The target is an Ecp2 effector protein domain-containing protein from Nectriaceae, possibly a single domain of it.

Target sequence: MFKTILMALLATQGLCNATGSMRQARVLGRESPPQIDHFGWQAFTEYTGIDAKQYIESPAQGLPESFSCTKGEGPERLDCPAAISAWEGQVEDDHIHVNAGQCISATDGECRTVLCAPLGHLRIHIEEIIGRMWNPLSMRCVLGGYGGILQSEDSAFVIEMGRPL

Starting minibinder sequence: MSRLEEYVEYMFEFYAKTGIEKGYRKLKKDLEEALEKVENGEIPKEEKKNDPEAKEKMKKAYKEVIEELDKVYEEYTQ

This is the structural model for those sequences.
């Protein structure tokens, strides 16, 4: 009952971000916010096995958005809501900014979410990022026990969900 | 509250930003489409395409989430 009323209130924009963040911290036993890290696209390509040269040589050939599930054990799905909602603390005017060639990760428990801007500065509405983390990455990969990686149309950004390194 | 119920409530929270009924219908549709794809052998991980244990694990996960979503929504609409 309380959760149902809270869900209705969260459907109005004003309460979702603040209430969700506080509840995630307390329910998951987390006493501090999710860990946010910044790192280079090259490090991302090294641990994922993505060929960075393909991004330089053919990045704008109209490649459609795509995703795949990664090999190995996926993140703990029940830790992922906090790692996804952590991006709400990383916005400026409801947008996330990532410098060219950089990645940002958010980690909570055994779930790590990553956003990279391989080609240029990224300014993107947070709902475009969180939405893809829920669908297709969680919907098609994490729920099945796998990690996932998504490359946007024209490789403007890359999203990953996986276990912490 | 169970961790599965909590997980479903967070996913529903995202889907329901534009309306509770609309969010429920879309989330359920997306989950049912994903389950149908798994049942039809459309698993995003090619090397597991013919692994019946992986297929059943995925089907079970989707069915559990769908069932929990229906429970959450029914409680809300009381």
């Amino acid at each position: 009952m309380f959760k149902t009323i809270l869900m209705a209130l969260l459907a109005t924009q004003g309460l979702c971000n603040a209430t969700g963040s506080m509840r995630q911290a307390r329910v998951l036993g987390r006493e501090s916010p999710p860990q946010i890290d910044h790192f280079g696209w090259q490090a991302f390509t090294e641990y994922t096995g993505i060929d960075a040269k393909q991004y330089i040589e053919s990045p704008a050939q109209g490649l459609p958005e795509s995703f795949s599930c990664t090999k190995g054990e996926g993140p703990e799905r029940l830790d992922c809501p906090a790692a996804i909602s952590a991006w709400e603390g990383q916005v400026e005017d409801d947008h996330i900014h990532v410098n060219a060639g950089q990645c940002i990760s958010a980690t909570d428990g055994e779930c790590r979410t990553v956003l990279c801007a391989p080609l240029g500065h990224l300014r993107i509405h947070i709902e475009e990022i969180i939405g893809r983390m829920w669908n297709p990455l969680s919907m098609r990969c994490v729920l099945g026990g796998y990690g996932g990686i998504l490359q946007s149309e024209d490789s403007a950004f890359v999203i990953e969900m996986g276990r912490p390194l | 509250m169970s961790r599965l119920e909590e997980y479903v409530e967070y996913m529903f929270e995202f889907y329901a930003k534009t309306g509770i009924e609309k969010g429920y219908r879309k989330l359920k549709k997306d989950l049912e489409e994903a389950l149908e794809k798994v049942e039809n052998g459309e698993i995003p991980k090619e090397e597991k395409k013919n692994d019946p244990e992986a297929k059943e694990k995925m089907k079970k996960a989707y069915k559990e989430v769908i069932e929990e979503l229906d429970k959450v929504y029914e409680e809300y609409t009381q």

None of these binders has been made or tested, so every structure and binding effect is a prediction.

Problem: The baseline, meaning the best design so far, is at first the starting binder. Its Y10 rests against target R23, P81 and W134, and its A61 grazes target R77 and L143. Would Y10→D with A61→G be a step backward?

Solution: Yes, predicted binding worsens. D10 keeps P81 and forms a salt bridge with target R26 but loses R23 and W134, while the G61 backbone hydrogen-bonds to R77. The new polar contacts may not repay the lost aromatic packing, and glycine may also loosen helix 3.

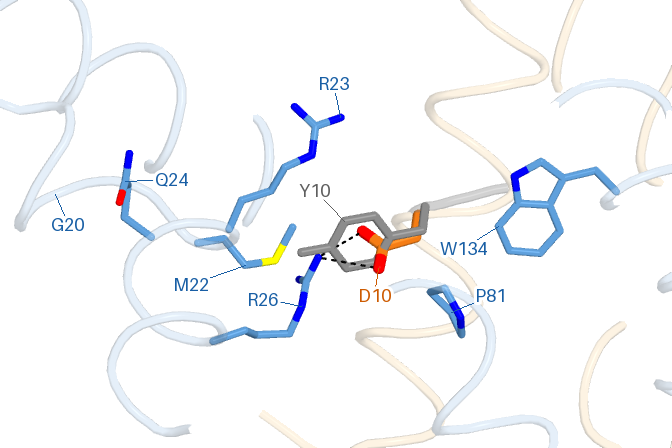
Y10→D near target R23, R26, P81 and W134, with the old side chain gray, the new one orange and the target's residues blue. Only one of the repeated predictions is pictured each time, with dashes for its possible hydrogen bonds; the text goes by what most predictions agree on, which may be fewer bonds.

Problem: Binder E47 sits in a loop and brushes target K71. Is E47→D enhancing, neutral or detrimental for affinity?

Solution: Neutral in the prediction, so the baseline stays. The shorter acid settles against K71, and binder P44 gains a backbone hydrogen bond with target C69. Binder R3 loses its salt bridge to target D79, so gains and losses may cancel.

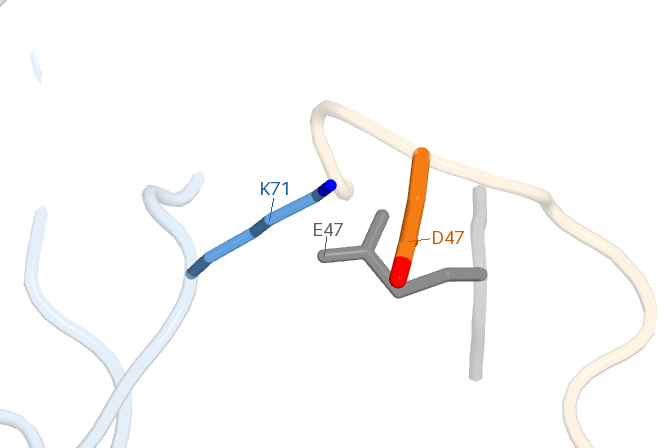
E47→D beside target K71.

Problem: Binder M58, in helix 3, lies against target G144 and Y146. Imagine a candidate differing only by M58→L. How would its affinity compare?

Solution: Lower predicted affinity than the baseline. The binder shifts, and L58 loses Y146 and only skims target L143 and G144. Leucine is hydrophobic too, but its shorter, branched side chain probably lacks the necessary reach.

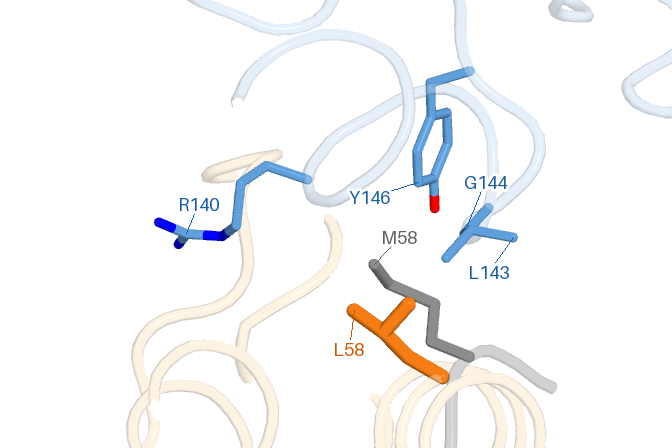
M58→L with target R140, L143, G144 and Y146.

Problem: Binder A34, in helix 2, sits against target M139. Would A34→L set the design back?

Solution: Yes, modelled binding worsens sharply. L34 touches target M139 and R140, and binder L27 also reaches M139, but binder Y62 loses its packing there. The larger side chain seems to disturb a close fit around the methionine.

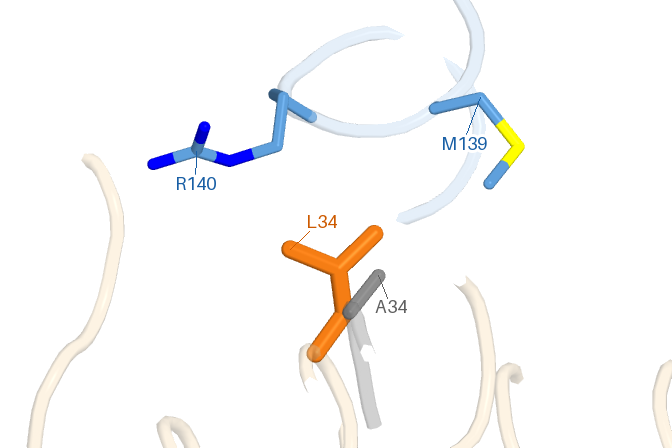
A34→L next to target M139 and R140.

Problem: In binder helix 3, E64 forms a salt bridge with target R77, while E75 has no lasting target contact. How would you classify E64→L with E75→D: enhancing, neutral or detrimental?

Solution: Detrimental to predicted affinity. L64 leaves the target, and D75 makes a backbone hydrogen bond to target K3. As the binder moves, its Y7 gives up target L78 and P81 and bonds to S138, and its R3 loses the bridge to target D79. Lost charge pairing is a plausible cause, though this candidate cannot separate the replacements.

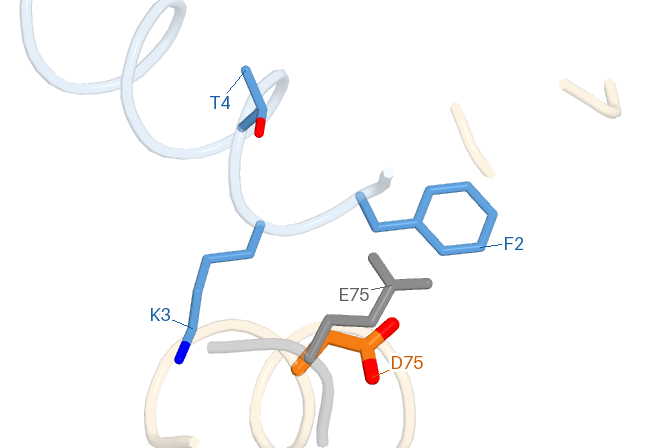
E75→D near target F2, K3 and T4.

Problem: Binder F14, in helix 1, nestles against target I130, G131 and W134. How would a candidate carrying only F14→T compare with the baseline?

Solution: Its computed affinity is far lower. T14 retains only W134, the binder changes position, and its A34 loses target M139. Small, polar threonine probably cannot cover this nonpolar stretch of target helix, where glycine leaves room for a ring.

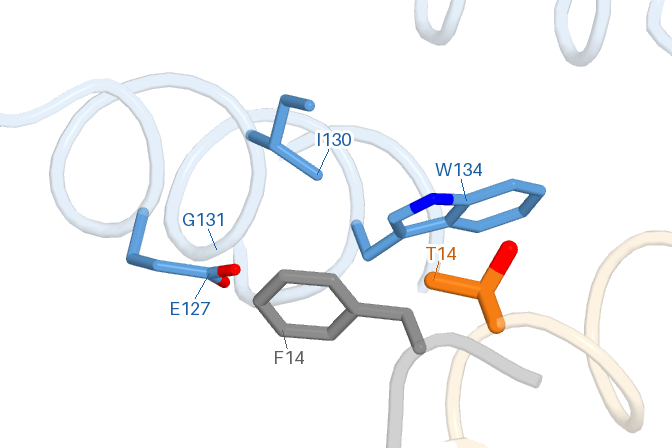
F14→T with target E127, I130, G131 and W134.

Problem: In binder helix 3, A54 lightly touches target Y146, and M58 contacts target G144 and Y146. Would A54→Y with M58→Q be a step backward?

Solution: Yes, binding is expected to weaken. In a shifted arrangement, Y54 lies against Y146 and hydrogen-bonds to the G144 backbone. Q58 bonds to the backbone of target G144 and G145 but misses Y146. The new side chains may compete for the same small surface, and neither can be blamed alone.

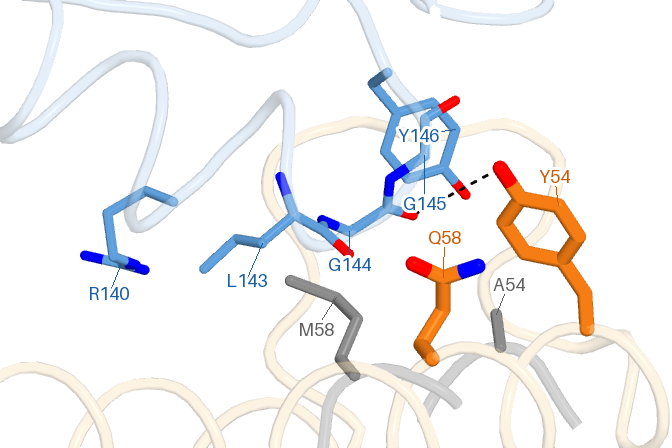
A54→Y and M58→Q around target G144, G145 and Y146.

Problem: Binder E6 grazes target V27, and binder F14 covers target I130, G131 and W134. Is E6→Q with F14→E enhancing, neutral or detrimental?

Solution: Detrimental, as modelled. Q6 brushes target L78, E14 keeps only W134, and the salt bridge from binder R3 to target D79 disappears. An acid likely suits this nonpolar patch poorly, although Q6 may contribute to the result.

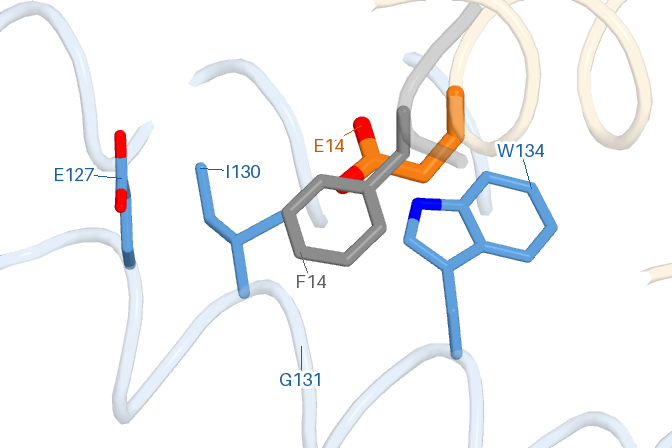
F14→E with target E127, I130, G131 and W134.

Problem: Binder R3, in helix 1, leans on target L78, hydrogen-bonds to its backbone and pairs with target D79. Imagine R3→G alone. Where would affinity stand?

Solution: Below the baseline, by prediction. G3 makes only faint contact with L78, and the binder moves. Removing the side chain apparently releases an anchor that combines charge pairing, hydrogen bonding and packing.

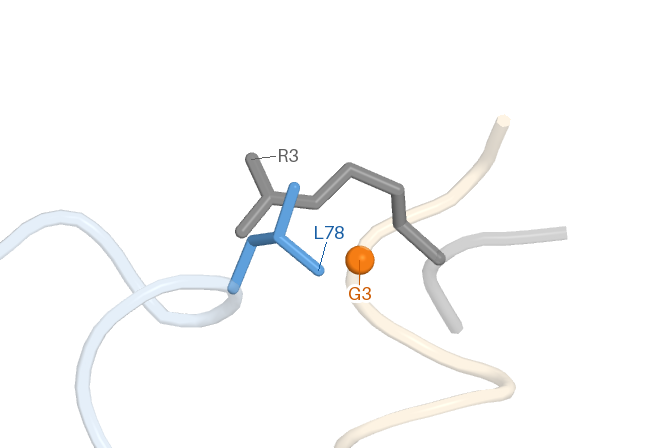
R3→G near target L78, with the old binder overlaid on the new pose.

Problem: Binder F14 contacts target I130, G131 and W134, while binder K37, in helix 2, lies against the likewise positive target R140. Would F14→W with K37→M be a step backward?

Solution: No, a predicted step forward, and this candidate becomes the baseline. W14 keeps the old ring's partners and adds target E127, while M37 stays against R140 without a charge. Broader aromatic coverage and relief of repulsion are both reasonable explanations, but their shares are unknown.

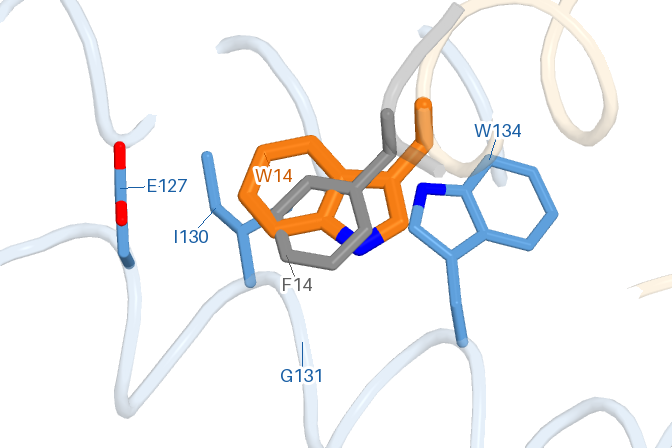
F14→W with target E127, I130, G131 and W134.

Problem: In this baseline, binder Y10 contacts target R23, P81 and W134, and binder E64 only skims target R77. Classify Y10→M with E64→Y: enhancing, neutral or detrimental?

Solution: Strongly detrimental to computed affinity. M10 keeps P81 and W134 and trades R23 for target R26, while Y64 finds no steady partner. The binder shifts and even gains a salt bridge from its E47 to target K71. Losing the ring at 10 or the acid at 64 may matter, but the contacts do not explain so large a drop.

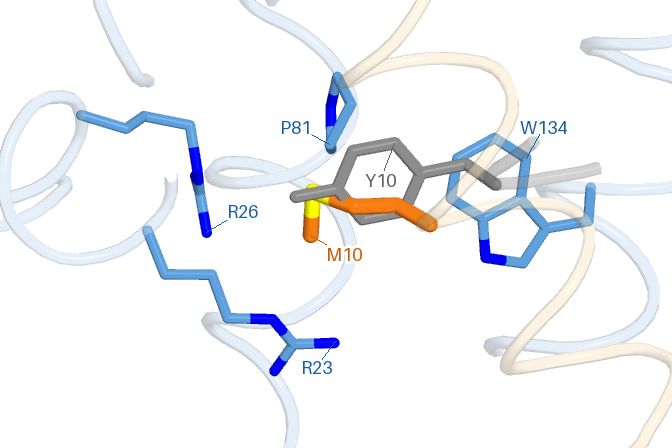
Y10→M among target R23, R26, P81 and W134.

Problem: Binder I43 is a loop residue without a persistent target contact. How would the affinity of an I43→V candidate compare?

Solution: Predicted affinity is roughly unchanged, and the baseline keeps I43. V43 has no stable contact either, so trimming the side chain presumably costs the interface little.

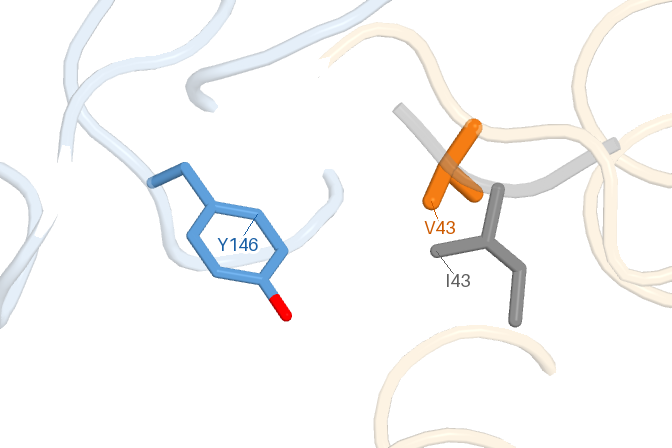
I43→V shown with target Y146.

Problem: Binder R3 engages target L78 and D79, and binder Y10 meets target R23, P81 and W134. Would R3→I with Y10→F be a setback?

Solution: Yes, a large one for predicted binding. I3 touches target R77 and L78 but cannot form the salt bridge. F10 keeps R23 and P81 but leaves W134 for target I84 and S85, and binder W14 loses target G131 and W134. Without the arginine's charge and the tyrosine's hydroxyl, helix 1 seems to slide, though either replacement could be responsible.

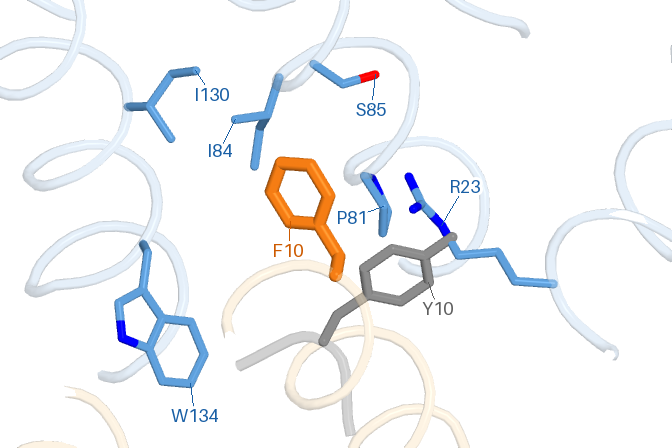
Y10→F with target R23, P81, I84, S85 and W134.

Problem: Binder E64 makes glancing contact with target R77. On its own, is E64→L enhancing, neutral or detrimental?

Solution: Detrimental in the prediction. L64 has no lasting partner, binder R3 loses its bridge to target D79, and binder Y7 exchanges target L78 for a hydrogen bond to target S138. These changes echo the earlier candidate containing E64→L, suggesting that an acid near R77 helps seat the binder even when direct contact is light.

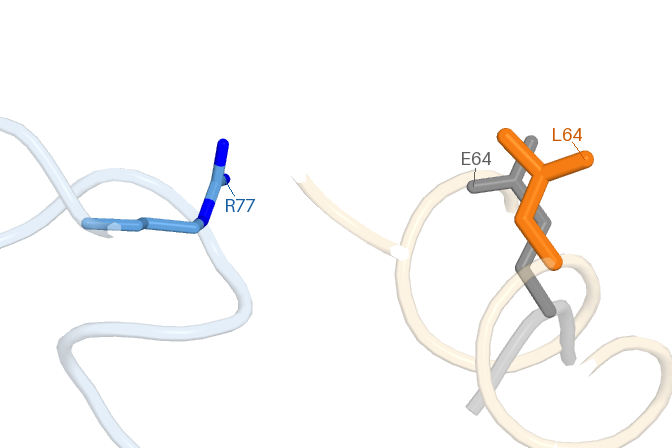
E64→L shown with target R77.

Problem: Binder M58 still rests on target G144 and Y146. Imagine M58→Q as the only replacement. How would affinity compare?

Solution: Higher predicted affinity, making this the new baseline. Q58 keeps both partners as the binder resettles. Binder Y15, I43 and P44 gain contact with target M139, R140 and Y146, respectively, while binder Y7 loses target L143. Glutamine may offer the reach leucine lacks, with a polar tip suited to nearby backbone. Its earlier loss could reflect A54→Y or the different baseline.

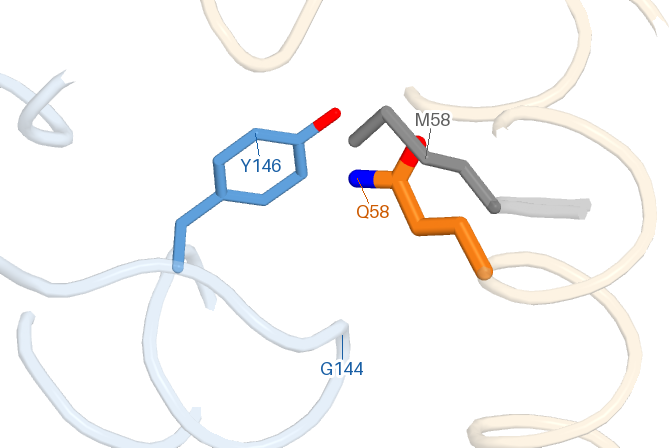
M58→Q beside target G144 and Y146.

Problem: Binder Y7, in helix 1, sits among target R77, L78, P81 and W134, and binder M37 lies along target R140. Would Y7→W with M37→N be a step backward?

Solution: Yes, modelled binding becomes much weaker. W7 hydrogen-bonds to the R77 backbone and adds target L143, but N37 hardly reaches R140. The binder shifts, its Y15 losing target M139 and its I43 losing R140. The bulkier ring, the shorter residue at 37, or both may unseat it.

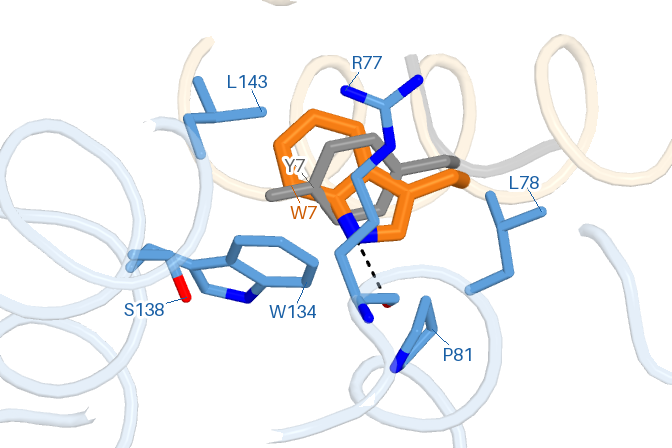
Y7→W among target R77, L78, P81, W134 and L143.

Problem: Binder M1 has no regular target partner, while binder D30, in helix 2, hydrogen-bonds to target N135 and touches target M139. Is M1→Q with D30→Y enhancing, neutral or detrimental?

Solution: Detrimental to expected affinity. Q1 gains a hydrogen bond to target R26, and Y30 touches N135 and M139, but neither Y30 nor binder Y15 now hydrogen-bonds to N135. Binder A34 also loses M139. Disruption around N135 is a likely cost, though the replacements are not tried separately.

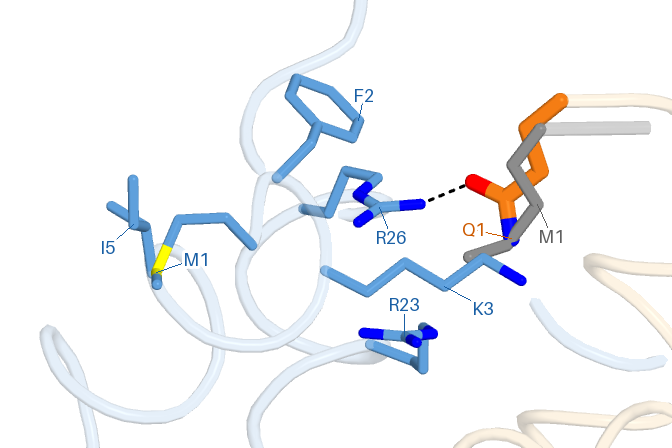
M1→Q near target M1, F2, R23 and R26.

Problem: Binder Y15, in helix 1, hydrogen-bonds to target N135 and leans on target M139. How would a candidate with only Y15→R compare?

Solution: Lower computed affinity than the baseline. R15 merely brushes N135, and in the shifted complex binder W14 loses target E127 and I130. Flexible arginine probably cannot replace a rigid ring that both packs and positions a hydroxyl.

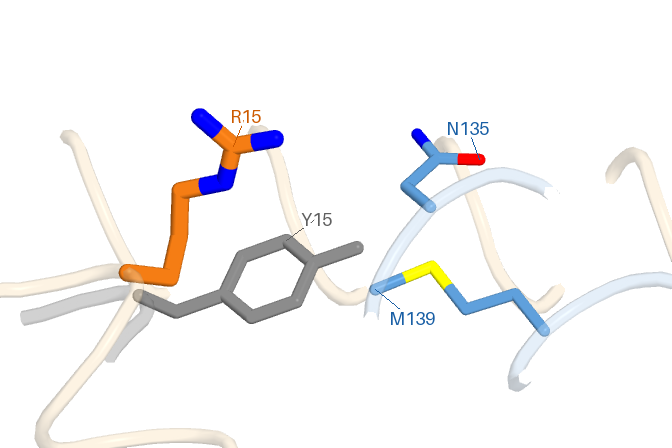
Y15→R beside target N135 and M139.

The best design overall carries F14→W, K37→M and M58→Q. It is predicted to bind far better than the start, and its interface is modelled with confidence.

Final sequence: MSRLEEYVEYMFEWYAKTGIEKGYRKLKKDLEEALEMVENGEIPKEEKKNDPEAKEKQKKAYKEVIEELDKVYEEYTQ

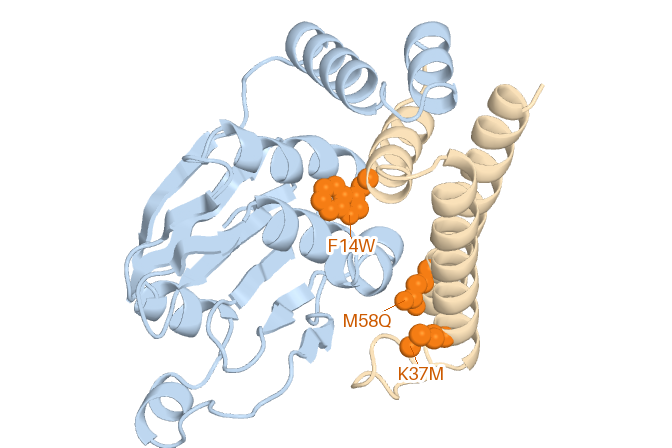
The whole final complex, with the target pale blue, the binder pale orange and the side chains that differ from the start as orange spheres.

The predictions favor an aromatic face on binder helix 1, with Y7 and Y10 against target P81 and W134, and a large ring at 14 over target I130, G131 and W134. Around target M139 they favor a small binder A34 alongside L31 and Y62, with binder Y15 and D30 hydrogen-bonding to target N135. Complementary charges flank this core, with binder R3 near target D79 and binder E64 near target R77. Glutamine suits binder position 58 against target G144 and Y146. A long, uncharged side chain at binder 37 appears to suit target R140, although its benefit is seen only together with W14.

The predictions argue against small or acidic residues in place of the binder's rings at 10 and 14, arginine at 15, extra bulk at 34, leucine at 58, and removing the charges at 3 and 64. Larger rings at 7 and 30 are also suspect, on evidence from paired replacements. A new hydrogen bond or salt bridge is seldom favored when established contacts are lost along the way.